# Changing a minibinder against the major curlin subunit

The target is the major curlin subunit of Salmonella enteritidis.

Target sequence: GVVPQWGGGGNHNGGGNSSGPDSTLSIYQYGSANAALALQSDARKSETTITQSGYGNGADVGQGADNSTIELTQNGFRNNATIDQWNAKNSDITVGQYGGNNAALVNQTASDSSVMVRQVGFGNNATANQY

Starting binder: EKKVKFNFENKPKLKFKDSKSDNVAKVGNHFAVEDDDGDEYEFELKLKLTLSKDGDLKEDVKLEASDDFDDDLEEELEEAVEEYVEEIVEDFLN

In silico complex, binder last:
């Protein structure tokens, strides 16, 4: 198994801010040839997490929201997701793709709202718009 | 001596725009590679980028390698990780 404790430490929350980070982007990639783009623009108290396992998965996620989350999980090969959350408040998007050649497009501008997309199998296409 | 090729074919790209607070970007990569004899080596890279509202960047890199890495292989891994992280950070800042 993997033995931890080999790595660098560092300062957290640079810039001396009295509170911790306001927004977080996280990309976790297991396997090979996975590509993920996560952009936060004018985001507050918001989180985006992208987890890719397998081969050739692609993610393009944009978030400009307040107190909102995006969670994307891609497990398999050549799954693709485009997720846009703009001008949303207190809102969540959860996308799960399991298999191969699945494509998801999610757009959310609605507040106090949730979108969930789950694709299992091969060649599934889903579009979810929540305004 | 074992020969292992470290291919970082995962491509994370993270960006913050128009932020008025401190923000954190995290990248985690877990890899399993094989040598010429079929022995498997695992490692996990964790990169944490903290961007302050003033534009200061702090980098925290953690590399966790399995117990079967010898010193030479670990040094090769460190060099490959440094190049990979540099590319991610340059994309992050541009």
């Amino acid at each position: 198994g993997v033995v931890p404790q080999w790595g660098g430490g560092g300062n957290h929350n640079g810039g001396g801010n009295s509170s911790g980070p306001d927004s977080t982007l996280s990309i976790y990639q297991y396997g090979s040839a996975n590509a993920a783009l996560a952009l936060q623009s004018d985001a507050r108290k918001s989180e985006t997490t992208i987890t890719q396992s397998g081969y050739g998965n692609g993610a393009d996620v944009g978030q400009g929201a307040d107190n909102s989350t995006i969670e994307l999980t891609q497990n398999g090969f050549r799954n693709n997701a485009t997720i846009d959350q703009w001008n949303a408040k207190n809102s969540d998007i959860t996308v799960g793709q399991y298999g191969g050649n699945n494509a998801a497009l999610v757009n959310q501008t609605a507040s106090d709202s949730s979108v969930m997309v789950r694709q299992v199998g091969f060649g599934n296409n889903a579009t979810a718009n929540q305004y | 001596e074992k020969k292992v090729k470290f291919n970082f074919e995962n491509k994370p790209k993270l960006k913050f725009k128009d932020s008025k607070s401190d923000n954190v970007a995290k990248v985690g990569n877990h890899f399993a590679v094989e040598d010429d004899d079929g022995d498997e080596y695992e490692f996990e890279l964790k990169l944490k980028l903290t961007l302050s509202k003033d534009g200061d960047l702090k980098e925290d890199v953690k590399l966790e390698a399995s117990d079967d890495f010898d010193d030479d292989l670990e040094e090769e891994l460190e060099e490959a990780v440094e190049e990979y992280v540099e590319e991610i950070v340059e994309d992050f800042l541009n």

All structures and binding effects described here come from computer prediction, not laboratory measurement.

## Phe16Asp

Q: Which way does predicted affinity move with Phe16Asp in the binder's first strand?

A: Sharply downward, so the starting design remains the incumbent, the best so far. Phe16 rests against target Leu25 and Gln40, while the mutant has no reliable pose. A charged carboxylate is probably a poor substitute for an aromatic ring beside leucine.

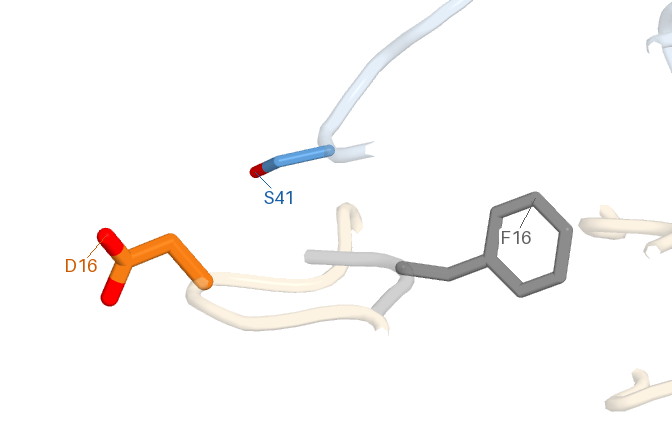
Phe16Asp near target Ser41, with the old binder overlaid on the new pose (old side chain gray, new orange, target blue). In every panel, a dashed line is a polar contact in that particular model; the text goes by what most predictions agree on, which may be fewer bonds.

## Lys17Asn

Q: If we swap in Lys17Asn, does the binder hold on any differently?

A: Not really; predicted binding is about the same. This first-strand position keeps its backbone hydrogen bonds to target Gln40 and Asp42, which need no particular side chain. The pose shifts, and binder Lys15 takes over the contact with target Leu39.

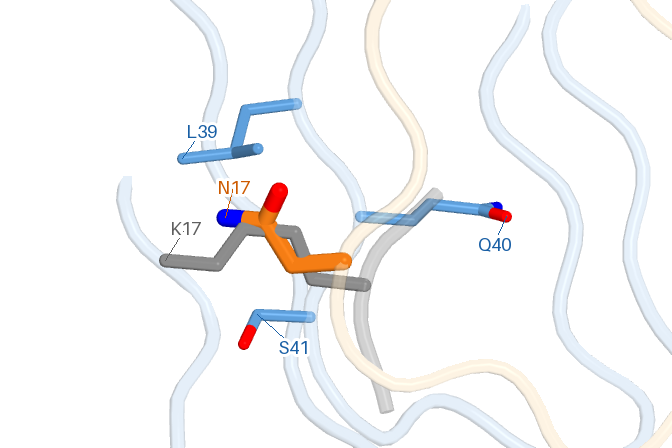
Lys17Asn with target Leu39, Gln40 and Ser41.

## Glu9Lys

Q: Would Glu9Lys strengthen the binder's grip?

A: No, it weakens the predicted grip. Glu9 hydrogen-bonds to target Ser32 from a loop, and the mutant cannot be placed confidently. Lysine's side chain cannot accept a hydrogen bond, which may be why.

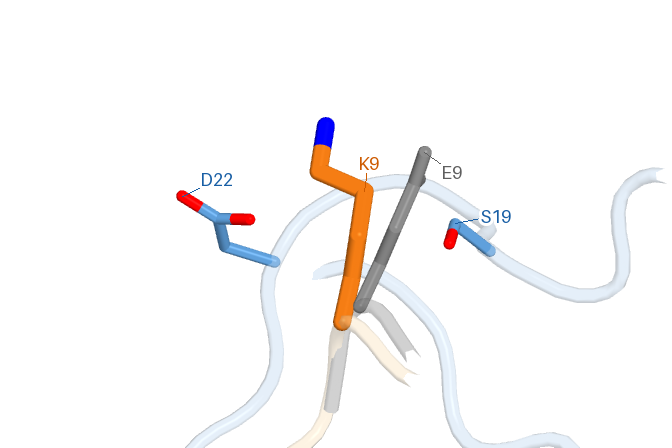
Glu9Lys, overlaid on the new pose, with target Ser19 and Asp22.

## Lys15Met

Q: Where does Lys15Met take the predicted affinity?

A: Downward, with no dependable pose. Lys15, in the first strand, pairs with target Ala38 and Gln40 through its backbone. Methionine could do likewise, so these contacts do not explain the loss.

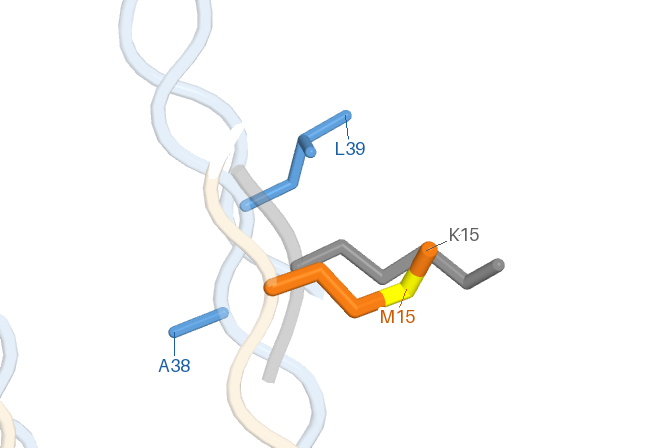
Lys15Met with target Ala38 and Leu39.

## Glu9Lys, Leu14Ala, Phe16Gly and Lys58Glu

Q: With Glu9Lys, Leu14Ala, Phe16Gly and Lys58Glu, does the binder hold on differently?

A: Yes, its predicted hold is far weaker. In the incumbent, Leu14 and Phe16 cover target Leu25, Glu9 bonds to target Ser32, and fourth-strand Lys58 meets target Asn11. The mutant finds no convincing pose. Changes at 9 and 16 already hurt alone, but blame here cannot be divided.

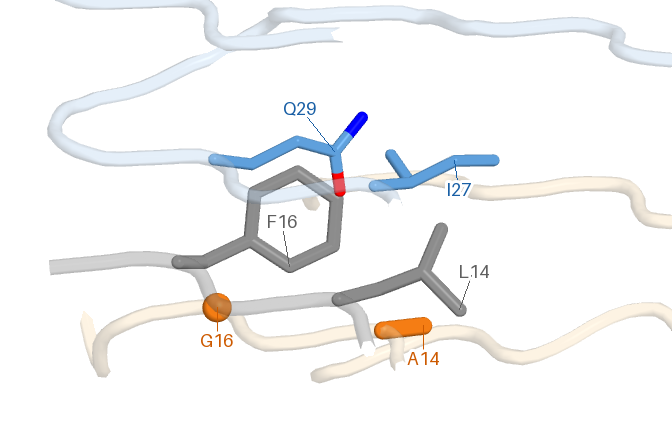
Leu14Ala and Phe16Gly, overlaid on the new pose, with target Ile27 and Gln29.

## Ala65Tyr

Q: Would Ala65Tyr, in the fourth strand, tighten the grip?

A: No, modelled binding stays roughly where it was. Alanine grazes target Val3, whereas tyrosine hydrogen-bonds to the backbone of target Gly1. The pose shifts, and gains and losses elsewhere may cancel.

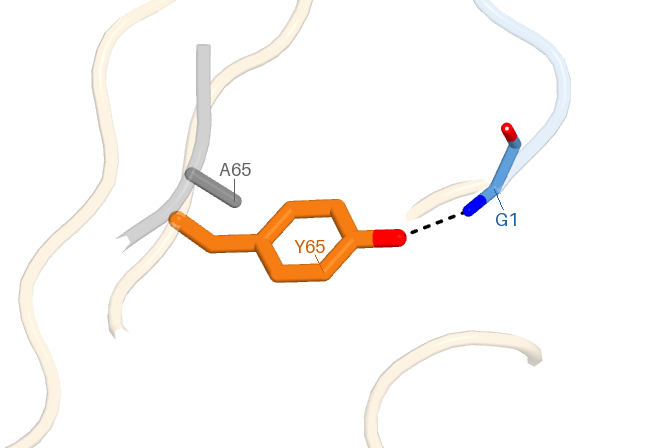
Ala65Tyr with target Gly1.

## Lys26Thr

Q: In which direction does predicted affinity move with Lys26Thr?

A: Upward, and this mutant becomes the incumbent. The second-strand position keeps its backbone bonds to target Leu25 and Ile27 and its contact with Ser26, and now also meets target Tyr28. Threonine's branched side chain favors strands, so it may steady the pairing while adding packing.

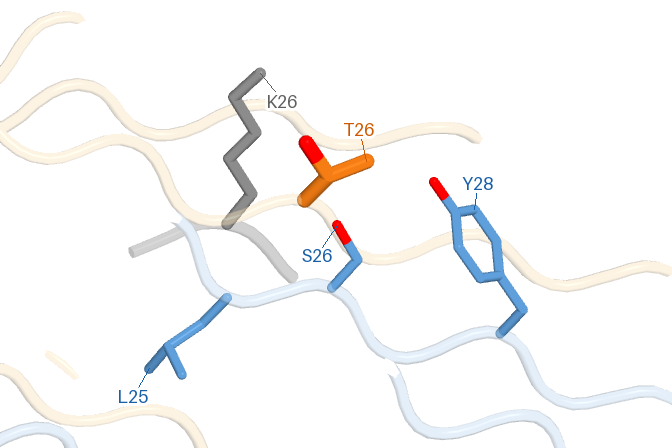
Lys26Thr with target Leu25, Ser26 and Tyr28.

## Gly28Ile

Q: Does swapping in Gly28Ile alter the binder's hold?

A: Not really; predicted binding is similar, and the change is set aside. Isoleucine preserves the second strand's backbone bonds to target Ile27 and Gln29 and adds packing against Tyr28. Losses elsewhere, including binder Asn10's contact with target Ser32, may offset this.

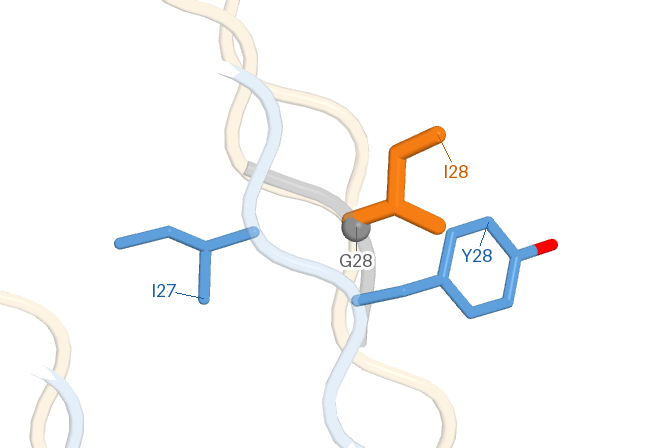
Gly28Ile with target Ile27 and Tyr28.

## Asn10His, Val27Ile, Asn29Leu and Leu63Ala

Q: Would Asn10His, Val27Ile, Asn29Leu and Leu63Ala strengthen the grip?

A: No, the predicted grip is much weaker, with no trustworthy pose. Loop residue Asn10 hydrogen-bonds to target Gly31, Ala33 and Asn34. Binder Val27 brushes target Ile27, Asn29 bonds to target Gln29, and Leu63 touches target Pro4. Losing the asparagines' bonds is a plausible cause, though no change is tested alone.

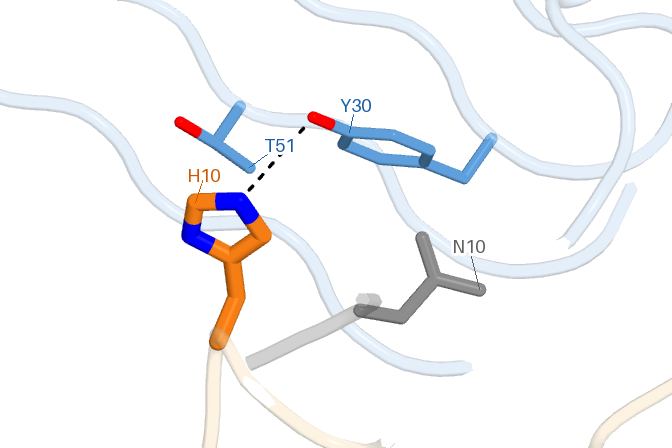
Asn10His, overlaid on the new pose, with target Tyr30 and Thr51.

## Leu14Ala, Gly28Ile, Ala65Leu and Asp71Glu

Q: Which way does computed affinity go with Leu14Ala, Gly28Ile, Ala65Leu and Asp71Glu?

A: Upward, and all four enter the incumbent. Ala14 still touches target Leu25 but gives up Ile27, while binder Ile28 gains target Tyr28. Neither Leu65 nor the helix's Glu71 makes lasting target contact. Gly28Ile alone is neutral, and no single change can take the credit.

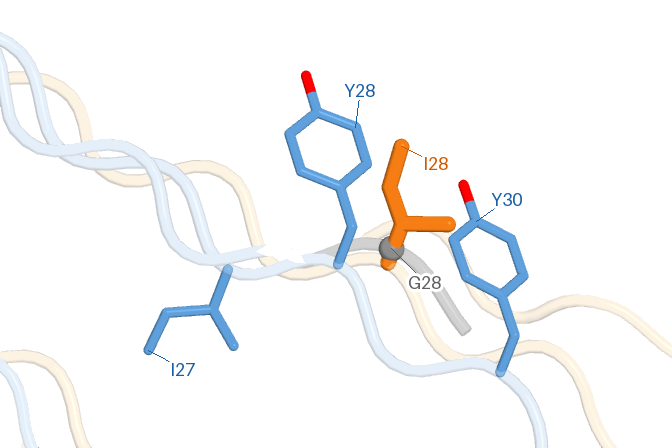
Gly28Ile with target Ile27, Tyr28 and Tyr30.

## Lys13Leu, Lys20Gln, Asn23Gln and Val24His

Q: If we introduce Lys13Leu, Lys20Gln, Asn23Gln and Val24His, does the hold differ?

A: Yes, it is predicted to be far weaker. First-strand Leu13 keeps lysine's contacts, including target Leu37, and positions 20 and 23 still only skim the target. In the second strand, His24 trades valine's packing against target Pro21 for hydrogen bonds to target Asp22 and Ser23. These contacts do not explain so large a drop.

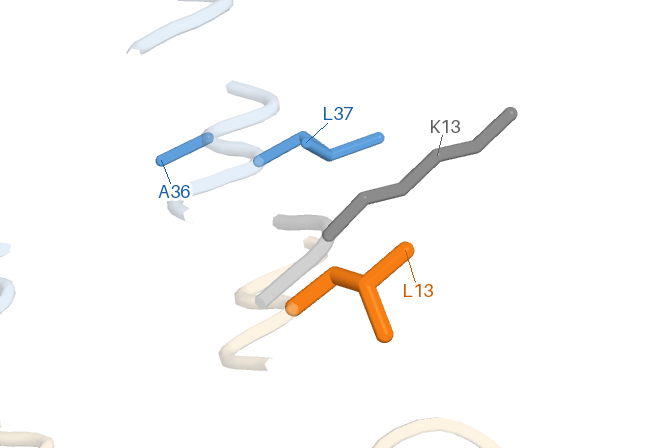
Lys13Leu with target Ala36 and Leu37.

## His30Glu

Q: Would His30Glu give a firmer grip?

A: No, the modelled grip weakens. This second-strand position still pairs with target Gln29 and lies against Tyr30, but loses its backbone bond to target Gly31. Histidine's ring may also suit the tyrosine better than a carboxylate does.

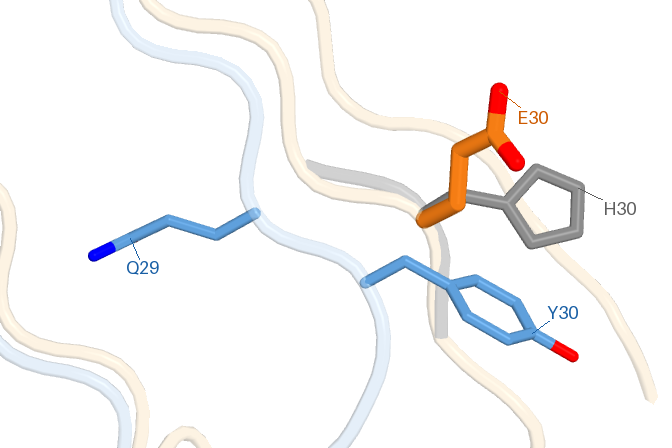
His30Glu, overlaid on the new pose, with target Gln29 and Tyr30.

## Asp18Gly, Asp22Met, Ala25Val and Ile28Thr

Q: How does predicted affinity move with Asp18Gly, Asp22Met, Ala25Val and Ile28Thr?

A: Downward. In the loop, Gly18 loses the hydrogen bond to target Ser41, while Met22 gains target Pro21. Thr28 keeps isoleucine's contacts. Binder Val25 settles against target Leu25 as binder Ala14 and Phe16 lose it, possibly a poor exchange, though the effects cannot be separated.

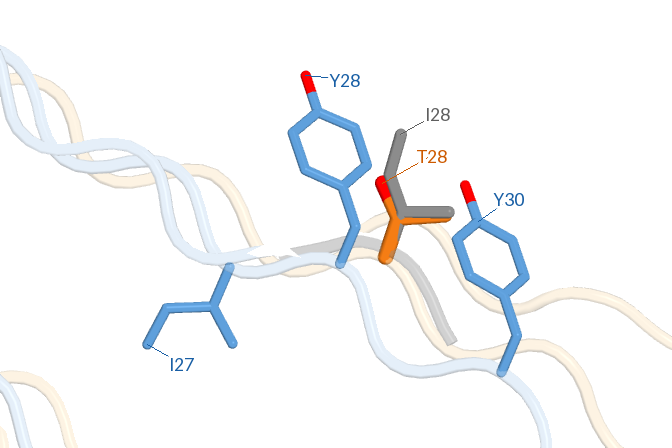
Ile28Thr with target Ile27, Tyr28 and Tyr30.

## Lys11Ile

Q: Does the binder hold on differently with Lys11Ile swapped in?

A: Not really; the prediction is much as before, and the incumbent stays. Either residue pairs the first strand with target Asn34 and Ala36 and touches Ala35, suggesting that the backbone matters most here. A new bond to target Gln29 brings no clear benefit.

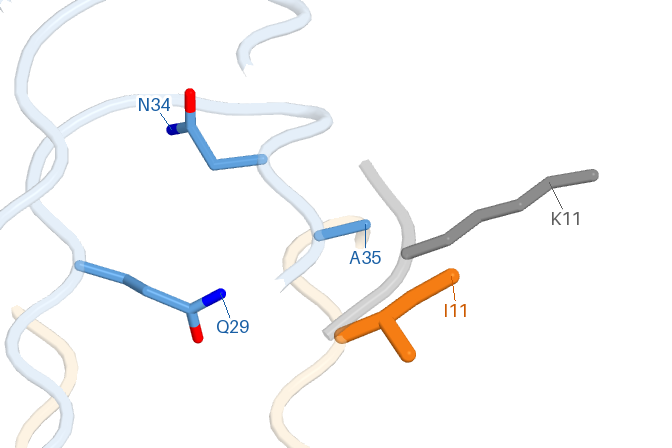
Lys11Ile with target Gln29, Asn34 and Ala35.

## Ala14Pro

Q: Would Ala14Pro strengthen binding?

A: No, predicted binding weakens greatly. The pose is different, and proline leaves target Leu25 and only grazes Ile27. Lacking an amide hydrogen and restricting the backbone, it probably distorts the first strand.

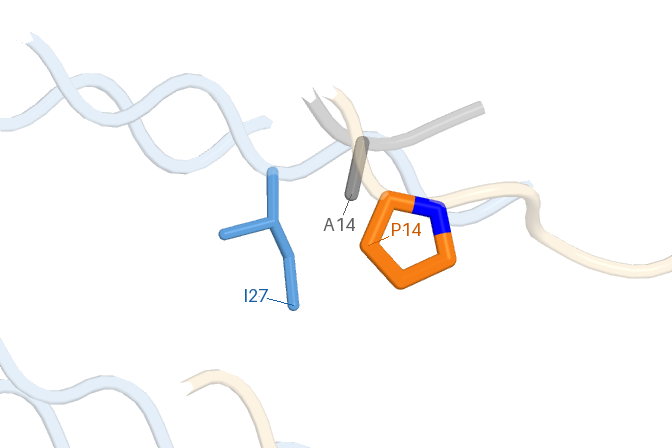
Ala14Pro, overlaid on the new pose, with target Ile27.

## Leu73Phe

Q: Which direction does computed affinity take with Leu73Phe?

A: Slightly upward, making this mutant the incumbent. Neither residue at this helix position touches the target consistently, so contacts offer no explanation. The larger ring might improve the binder's own packing.

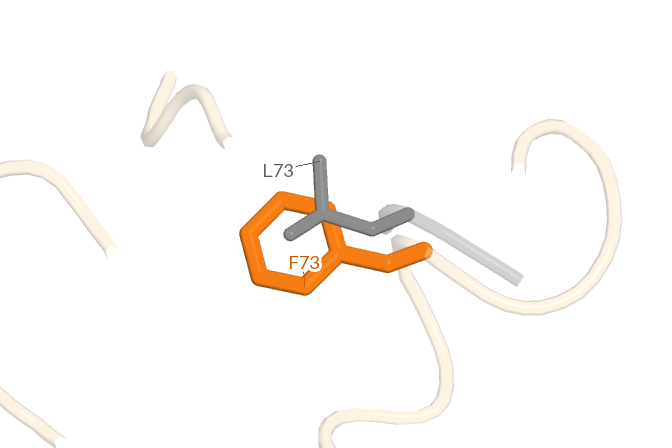
Leu73Phe, with no target residue close enough to draw.

## Ala14Leu, Lys15His, Ala25Val and Ile28His

Q: If we swap in Ala14Leu, Lys15His, Ala25Val and Ile28His, is the hold any different?

A: Yes, the predicted hold is far poorer, and the pose uncertain. In the incumbent, Ala14 touches target Leu25, Ala25 brushes it, Lys15 pairs with target Ala38 and Gln40, and Ile28 meets target Tyr28. Crowding around that leucine or losing the lysine could contribute, but neither is isolated here.

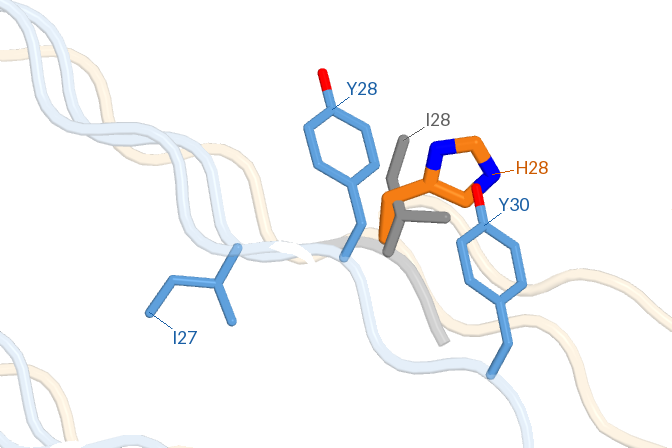
Ile28His, overlaid on the new pose, with target Ile27, Tyr28 and Tyr30.

## What this target wants

The best design carries Leu14Ala, Lys26Thr, Gly28Ile, Ala65Leu, Asp71Glu and Leu73Phe. Its predicted binding is far better than the starting design's, with moderate confidence in the interface.

Final binder: EKKVKFNFENKPKAKFKDSKSDNVATVINHFAVEDDDGDEYEFELKLKLTLSKDGDLKEDVKLELSDDFDEDFEEELEEAVEEYVEEIVEDFLN

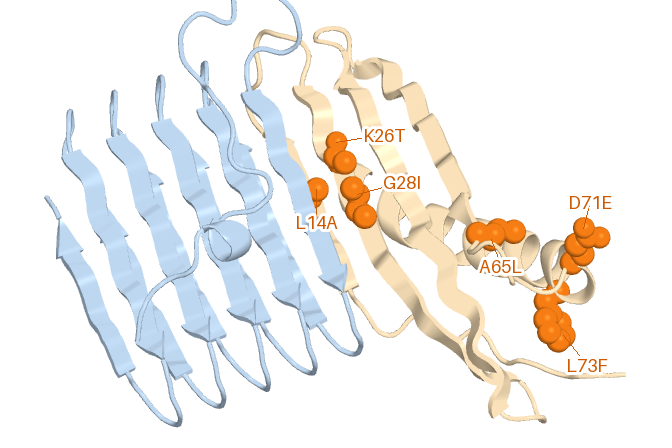
The final complex, target pale blue and binder pale orange, with side chains that differ from the start as orange spheres.

The predictions favor two binder strands pairing with the target's backbone: positions 11, 13, 15 and 17 along target Asn34 to Asp42, and 24, 26, 28 and 30 along target Leu25 to Gln29.

Among binder side chains, they favor aromatic Phe16 against target Leu25, strand-forming Thr26 beside target Tyr28, and His30 against target Tyr30. They also prefer Glu9 near target Ser32, Lys15 for unclear reasons, and probably hydrogen-bonding Asn10 and Asp18 in the loops. Ile11, Asn17 and Ile28 are tolerated, as is Ala14 in combination.

They disfavor proline at 14, aspartate at 16, lysine at 9 and glutamate at 30. Extra contacts alone do not reliably improve predicted binding, so the safer course is to preserve the strand pairing and the nonpolar cover over target Leu25.